# Swapping side chains on a nanobody against uracil-DNA glycosylase

The surface this nanobody covers on uracil-DNA glycosylase from *Brevibacillus brevis* consists of a loop and a helix near the N terminus, together with a helical stretch from much later in the chain. It mixes charged side chains, mostly acidic, with nonpolar ones.

Target sequence: MTTILQNDWAPVLADEFEKPYYVKLRQTLKEEYQTQTIYPDMFHIFTALHLTEYQNAKVVILGQDPYHGPGQAHGLSFSVKPGIKPPPSLVNIYKELKSDVGFEIPQHGYLNHWAKQGVMMLNTVLTVRRGTPNSHKDIGWETFTDRIIHLLNDRETPLVFILWGKHAQEKAAFIDRNKHFVIASPHPSPFSANRGFFGSRPFSRTNEFLRSRGLQEIDWQLPMQVEEE

Starting nanobody: EVQLLESGGGEVQPGGSLRLSCAASGFTLSKIGVHWYRQAPGKQREWVSTISKIFFEFYAESVKGRFTISRDNAKNTLYLQMSSLRAEDTAVYYCARRDRKNYPAKVWGQGTLVTVKP

Co-folded model of the target and the binder:
Amino acid sequence: MTTILQNDWAPVLADEFEKPYYVKLRQTLKEEYQTQTIYPDMFHIFTALHLTEYQNAKVVILGQDPYHGPGQAHGLSFSVKPGIKPPPSLVNIYKELKSDVGFEIPQHGYLNHWAKQGVMMLNTVLTVRRGTPNSHKDIGWETFTDRIIHLLNDRETPLVFILWGKHAQEKAAFIDRNKHFVIASPHPSPFSANRGFFGSRPFSRTNEFLRSRGLQEIDWQLPMQVEEE
Amino acid sequence: EVQLLESGGGEVQPGGSLRLSCAASGFTLSKIGVHWYRQAPGKQREWVSTISKIFFEFYAESVKGRFTISRDNAKNTLYLQMSSLRAEDTAVYYCARRDRKNYPAKVWGQGTLVTVKP
């Protein structure tokens, strides 16, 4: 039997892949990848898990579903492949980073550097049809990503949950706020960013919390040049 | 009482092979995912391999292609066949089972030492 996970997510998620809902999800995805253009490519569905190990996770950022345009999605929420211009929400994230921590804005939107430091950038739905946002809603991804968020909530070490917008806040409403630090604000999209995302300072507040708990801070600065890994 | 007992460790030369065993008592291996972990001197315990209830095999990237996990349900025993051993594989190897909340491991064996000579 072939494995799809090669890090410490495997022991905590192994039984999930055997559940009836996941078996159905896998069958649906096989058909969708054969008959439709699906993003991200199948080898990148679990990029967030591959780059951010279970015991090394420090920060959780939730997205809804992948970017549905060609060449964009590679399995991290808000992140786009090298050579793709940052989408509007990421432009606003960069503006807040600049004002919050003095971030130098790069020409790319490739966020692997954050994921490798323990920033879990997880979409609640992990695949999408080209050009049709939310097209893989309710096919089983939400149950799977609920399990991932529950496993993160059950960590003994505290995490920072950055919850942008109502959907992320509702998805993670069960988080133990006595153990974990929750930073909630409006979403960085152009529609909502001026309603309280700007000035929310999630990046410095994250590092203040991590430092207070003796954990290594996140270097939010991205490399100015990147290549796809 | 739930217990796990590892055996089969020892010294080997680089490129050599060893087979580790983990005898389980107080529970049935076939009903829960079971794991191998290792801990090198001065380092944190790290996950090595998992076998699921329906024999799905999972491997850490560092051991994939060299280690094989297996389970004998009749003997209630977990195995780790290690080949192409390297100096960095030197560690105490533990078998473990997860708790009801899928926490990675709550019940641990005492461990068996594997030493790969430099």
């Amino acid at each position: 039997m072939t494995t799809i996970l090669q890090n410490d997510w495997a022991p905590v998620l192994a039984d999930e892949f055997e559940k009836p809902y996941y078996v159905k999800l896998r069958q649906t995805l096989k058909e969708e990848y054969q008959t439709q253009t699906i993003y991200p490519d199948m080898f990148h569905i679990f990029t967030a898990l591959h780059l951010t190990e279970y015991q090394n996770a420090k920060v959780v950022i939730l997205g809804q579903d992948p970017y549905h345009g060609p060449g964009q999605a590679h399995g991290l929420s808000f992140s786009v492949k090298p050579g793709i211009k940052p989408p509007p929400s990421l432009v606003n994230i960069y503006k807040e980073l600049k004002s919050d921590v003095g971030f130098e804005i790069p020409q790319h939107g490739y966020l692997n550097h954050w994921a490798k430091q323990g920033v879990m950038m997880l979409n609640t739905v992990l695949t999408v049809r080209r050009g049709t946002p939310n097209s893989h809603k309710d096919i089983g991804w939400e149950t799977f990503t609920d399990r991932i968020i529950h496993l993160l909530n059950d960590r003994e070490t505290p995490l920072v949950f950055i919850l942008w917008g109502k959907h992320a806040q509702e998805k993670a409403a069960f988080i133990d706020r006595n153990k974990h630090f929750v930073i909630a604000s409006p979403h960085p999209s152009p529609f909502s960013a001026n309603r309280g995302f700007f000035g929310s300072r999630p990046f410095s507040r994250t590092n203040e919390f991590l430092r207070s708990r003796g954990l290594q801070e996140i270097d939010w600065q991205l490399p100015m040049q990147v290549e796809e890994e | 009482e739930v217990q796990l007992l590892e055996s089969g460790g020892g010294e080997v030369q680089p490129g050599g092979s060893l087979r580790l065993s983990c005898a389980a008592s107080g529970f049935t291996l076939s009903k829960i995912g079971v794991h191998w972990y290792r801990q090198a001197p001065g380092k944190q315990r790290e996950w090595v391999s998992t076998i699921s209830k329906i024999f799905f095999e999972f491997y850490a990237e560092s051991v994939k292609g060299r280690f094989t996990i297996s389970r004998d349900n009749a003997k209630n025993t977990l195995y780790l066949q290690m080949s192409s051993l390297r100096a960095e594989d030197t560690a105490v190897y533990y078998c473990a089972r997860r708790d009801r909340k899928n926490y990675p491991a709550k019940v641990w064996g005492q461990g068996t030492l594997v030493t790969v000579k430099p």

All structures and binding effects here come from computation, not experiment. Residues are numbered sequentially along each chain, not by an antibody scheme. Every swap is made in the binder, on the best design so far.

## His35 to Phe

Q: What happens when His35 in CDR1 trades its polar ring for the nonpolar ring of Phe?

A: Predicted affinity is lower than for the starting design. Neither version can be placed reliably on the target, so contacts cannot explain the difference. His35 stays.

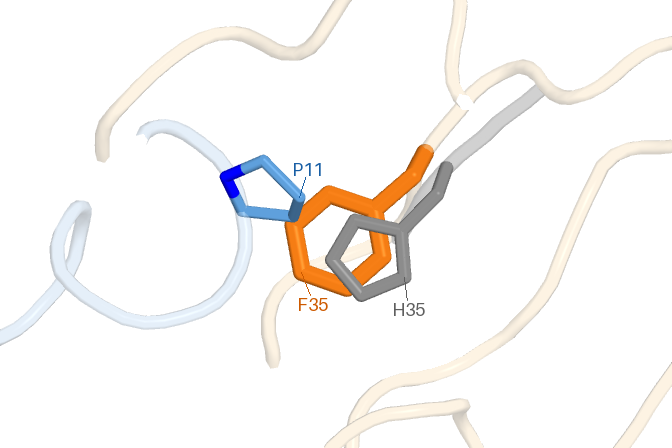
His35 to Phe near target Pro11, with the old side chain in gray, the new one in orange and the target in blue. Only one of the repeated predictions is pictured each time, with dashes for its possible hydrogen bonds; some don't hold up in repeat predictions, and the text doesn't count them.

## Gly33 to Ser

Q: Gly33 in CDR1 has no side chain. What does a swap to Ser do?

A: It gives a far better predicted binder, and Ser33 is carried forward. The nanobody previously had no dependable placement, and now it has one in which Ser33 hydrogen bonds to target Asp15. A small hydroxyl suits a carboxylate partner and may anchor the loop. Ser also allows less backbone freedom than Gly, which could contribute.

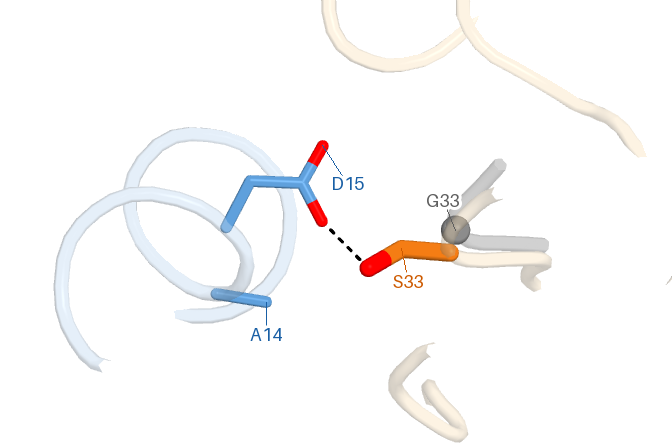
Gly33 to Ser, beside target Ala14 and Asp15.

## Lys53 to Tyr and Lys101 to Tyr

Q: How does the design fare with Tyr replacing both Lys53 in CDR2 and Lys101 in CDR3?

A: Predicted affinity is far lower, so both lysines remain. Beforehand, Lys53 rests against target Glu18, while Lys101 has no consistent partner. Afterward, the binder's position becomes uncertain. Losing positive charge near an acidic surface or adding bulky rings could be responsible, but the two swaps cannot be separated.

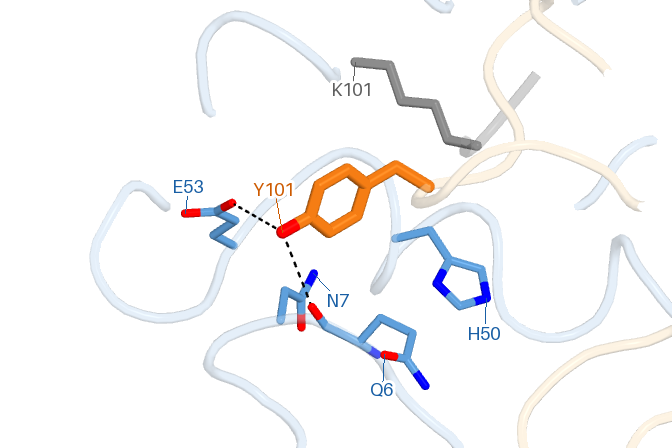
Lys101 to Tyr, with the old binder overlaid on the new pose, near target Gln6, Asn7, His50 and Glu53.

## Ile54 to Leu and Phe55 to Leu

Q: What if the CDR2 neighbors Ile54 and Phe55 both become Leu?

A: The pair is expected to help, and it joins the best design so far. Like Ile54, Leu54 lies against target Glu18, but it adds a backbone hydrogen bond to that residue. Position 55 makes no lasting contact either way, and binder Lys53 loosens its contact with Glu18. The loop may sit more favorably, though neither swap can take the credit alone.

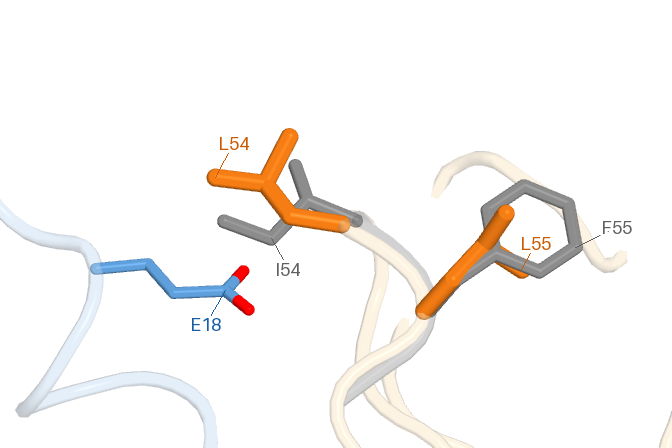
Ile54 to Leu and Phe55 to Leu, with target Glu18.

## Lys53 to His and Phe58 to Met

Q: Within CDR2, what comes of swapping Lys53 to His and Phe58 to Met?

A: This is a far poorer predicted binder, and it is set aside. Lys53 only grazes target Asp15 and Glu18, whereas Phe58 nestles against target Ala10, Ala14 and Phe17. With the swaps, no reliable pose emerges. Flexible Met may cover that nonpolar patch less well than a ring, but both designs that replace Lys53 fare badly, so the lost charge may matter too.

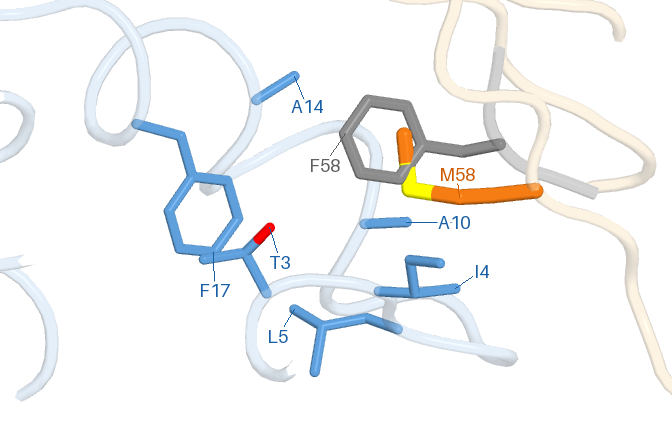
Phe58 to Met, among target residues including Ala10, Ala14 and Phe17.

## Ser52 to Thr and Glu57 to Thr

Q: Suppose Ser52 and Glu57, both in CDR2, each become Thr. What follows?

A: Predicted affinity is higher, and both swaps are kept. Thr52 preserves the hydrogen bond from Ser52 to target Glu18 and adds packing against target Ala14 and Glu18. Glu57 brushes target Thr3, while Thr57 has no regular partner. Elsewhere, binder Pro104 gains contact with target Pro11 and leaves target Tyr54, and binder Tyr103 leaves target Leu151.

The extra methyl at position 52 may fill a gap, and removing Glu57 may ease repulsion from the acidic surface. Either could account for the gain.

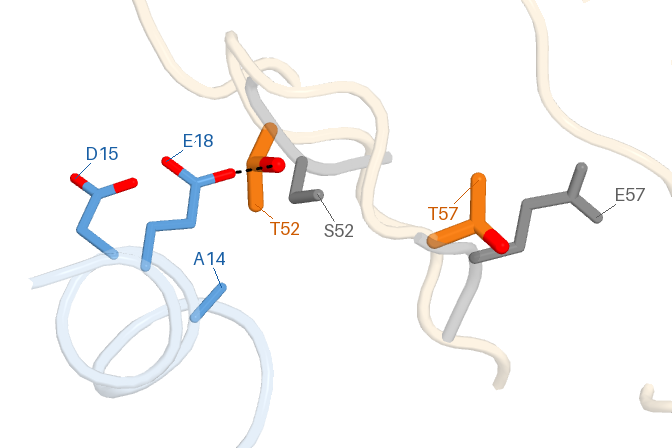
Ser52 to Thr and Glu57 to Thr, with target Ala14, Asp15 and Glu18.

## Pro104 to Ala and Lys106 to Phe

Q: In CDR3, what is the effect of Pro104 to Ala together with Lys106 to Phe?

A: The combination is expected to hurt, so neither swap is retained. Pro104 sits against target Pro11 and Val12, and Lys106 forms a salt bridge with target Glu156. In their place, Ala104 meets target Asp154 and Phe106 meets Pro11. New contacts appear elsewhere, including a hydrogen bond from binder Tyr103 to target Asp15, but they apparently do not repay what is lost.

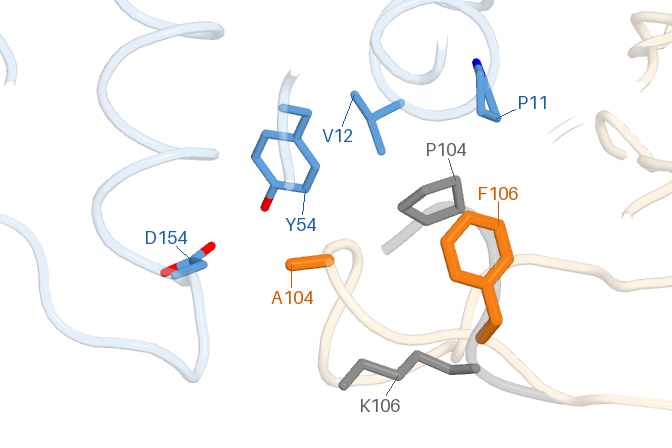
Pro104 to Ala and Lys106 to Phe, with the old binder overlaid on the new pose, near target Pro11, Val12, Tyr54 and Asp154.

## His35 to Phe and Tyr103 to Lys

Q: How does His35 to Phe play out alongside Tyr103 to Lys in CDR3?

A: The result is a poorer predicted binder, and the best design so far stands. Either ring at position 35 touches target Pro11. Tyr103 lies against target Asp154 and hydrogen bonds to its backbone, whereas Lys103 makes a salt bridge with it. The binder gains contacts with target Thr3 and Arg147, but its Pro104 comes off target Pro11 and Val12, and its Thr52 loses packing on target Glu18. A new salt bridge has to be weighed against changes across the whole interface.

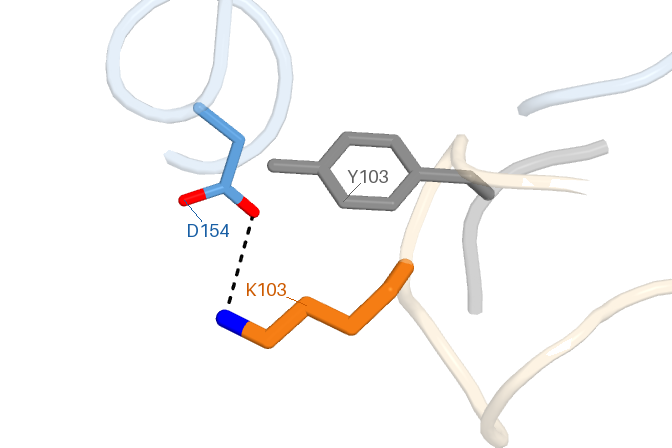
Tyr103 to Lys, next to target Asp154.

## Arg100 to Pro

Q: What does Pro do in place of Arg100 in CDR3?

A: Predicted affinity is slightly lower, and Arg100 stays. Neither residue holds a steady contact with the target, so the effect is probably indirect, perhaps through Pro restricting the loop. Binder Pro104 loses target Pro11 and Val12, while binder Tyr103 picks up target Arg147 and binder Phe58 reaches target Thr3.

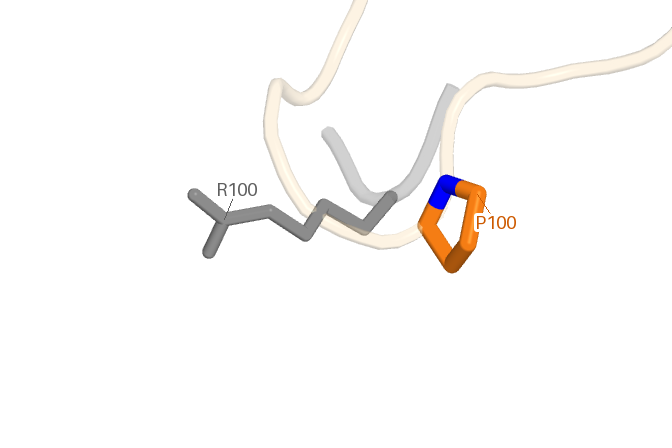
Arg100 to Pro, with no target residue close enough to be drawn.

## Ser33 to His and Thr50 to Val

Q: What results from combining Ser33 to His in CDR1 with Thr50 to Val in CDR2?

A: These swaps are expected to hurt greatly, and both are dropped. Ser33 hydrogen bonds to target Asp15, and Thr50 lightly touches target Pro11 and Ala14. The new design has no trustworthy placement. His may be too large for the spot that Ser occupies, though Val50 could share the blame.

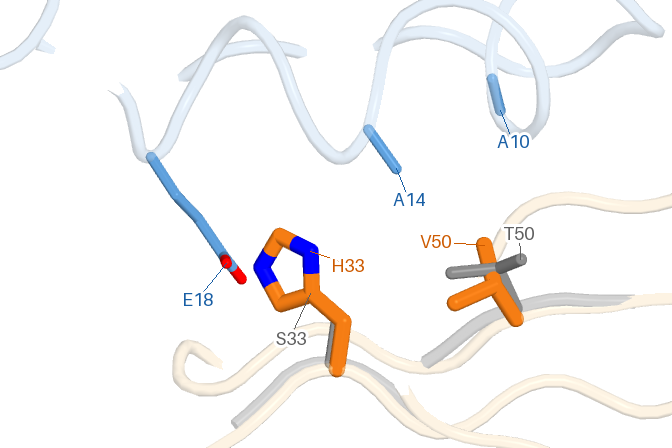
Ser33 to His and Thr50 to Val, with the old binder overlaid on the new pose, near target Ala10, Ala14 and Glu18.

## Lys106 to Phe

Q: What does Lys106 to Phe do by itself?

A: It makes a poorer predicted binder, so Lys106 remains. The salt bridge to target Glu156 gives way to a glancing contact with target Pro11. Binder Tyr37, Phe58 and Arg98 gain packing, while binder Thr52 loses target Ala14 and binder Pro104 loses target Pro11 and Val12. This swap carries a cost even without Ala104, plausibly from the broken charge pair and the accompanying rearrangement.

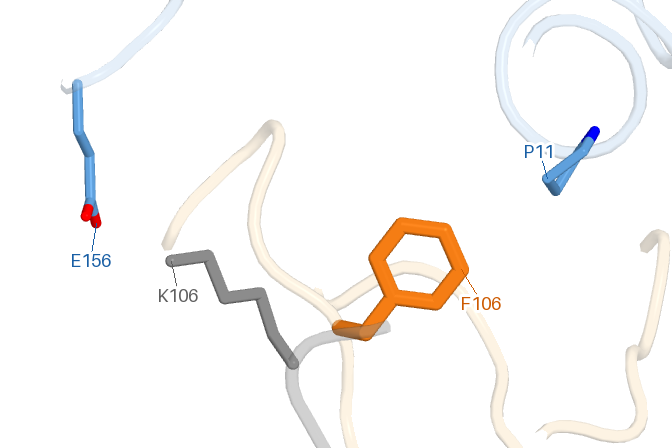
Lys106 to Phe, with target Pro11 and Glu156.

## His35 to Glu and Lys106 to Arg

Q: Where does the design land if His35 becomes Glu and Lys106 becomes Arg?

A: Predicted affinity is far lower, and neither swap goes forward. The binder shifts on the target. Glu35 still touches target Pro11, but Arg106 hydrogen bonds to the Pro11 backbone instead of pairing with target Glu156. Among other changes, binder Leu54 loses its hydrogen bond to target Glu18. An added acid may suit this surface poorly, although its effect is not isolated. Arg106 shows that keeping a charge need not keep a salt bridge.

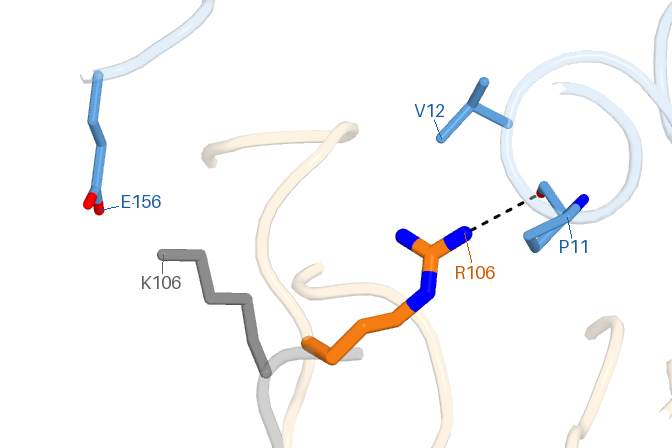
Lys106 to Arg, with target Pro11, Val12 and Glu156.

## Phe56 to Lys

Q: What happens when Phe56 in CDR2 becomes Lys?

A: This is a better predicted binder and becomes the best design so far. Phe56 presses against target Glu18, Lys56 only skims it, and the backbone hydrogen bond from binder Leu54 to Glu18 disappears. Those contacts do not explain the gain. One possibility is that a positive side chain benefits from the acidic surroundings without forming a fixed pair.

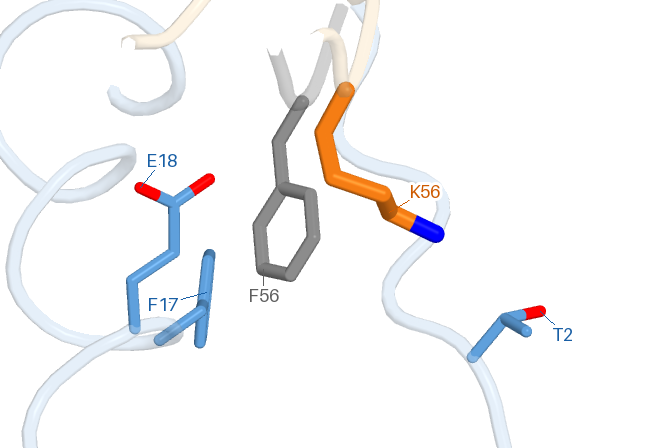
Phe56 to Lys, near target Thr2, Phe17 and Glu18.

## Tyr103 to Pro and Pro104 to Ala

Q: How does CDR3 take Tyr103 to Pro combined with Pro104 to Ala?

A: Predicted affinity is essentially unchanged, and the swaps are not adopted. Position 103 trades target Asp154 for target Arg147 and Leu151, while position 104 trades target Pro11 and Val12 for target Tyr54. Binder Trp47 also gains contact with target Asp8. The new contacts seem to roughly offset the old.

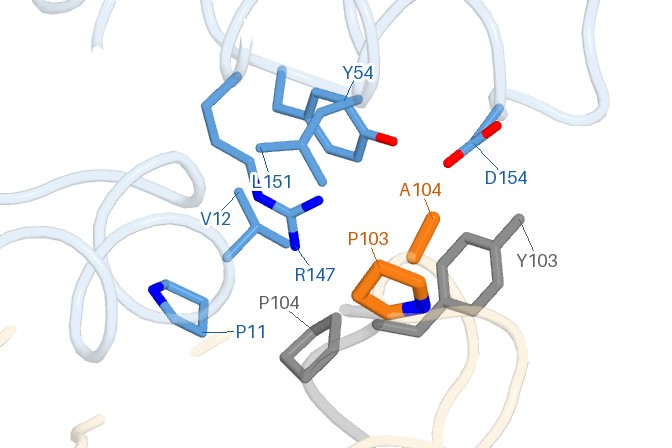
Tyr103 to Pro and Pro104 to Ala, with target Pro11, Val12, Tyr54, Arg147, Leu151 and Asp154.

## The final design and what the target wants

The best design overall carries Gly33 to Ser, Ser52 to Thr, Ile54 to Leu, Phe55 to Leu, Phe56 to Lys and Glu57 to Thr. It is a far better predicted binder than the start, with a confidently modelled interface.

Final sequence: EVQLLESGGGEVQPGGSLRLSCAASGFTLSKISVHWYRQAPGKQREWVSTITKLLKTFYAESVKGRFTISRDNAKNTLYLQMSSLRAEDTAVYYCARRDRKNYPAKVWGQGTLVTVKP

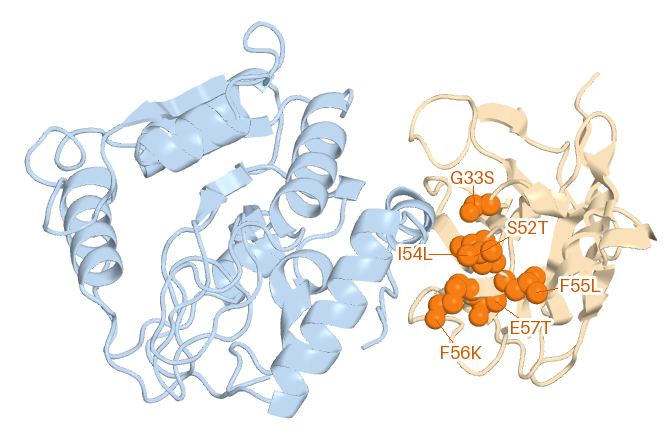
The whole final complex, with the target in pale blue, the binder in pale orange and side chains that differ from the start as orange spheres.

The predictions favor small hydroxyl side chains facing the acids of the target's N-terminal helix: Ser33 for target Asp15, which also pairs with binder Arg98, and Thr52 for target Glu18, with binder Leu54 alongside. Nearby, at binder position 56, they prefer Lys to Phe.

Rings cover the nonpolar part of that helix. Binder Phe58 lies on target Ala10, Ala14 and Phe17, while binder His35, Trp47 and Pro104 gather around target Pro11. Hydrogen bonds from binder Glu61, Asn102 and Tyr103 reach target Gln6, Arg147 and Asp154 respectively, though positions 103 and 104 tolerate another arrangement.

The predictions argue against Phe at binder positions 35 and 106, even though the Lys106 salt bridge is not among the final design's main contacts. On the less direct evidence of paired swaps, they also disfavor a bulky residue at 33, an acid at 35, and replacing Lys53 or Phe58.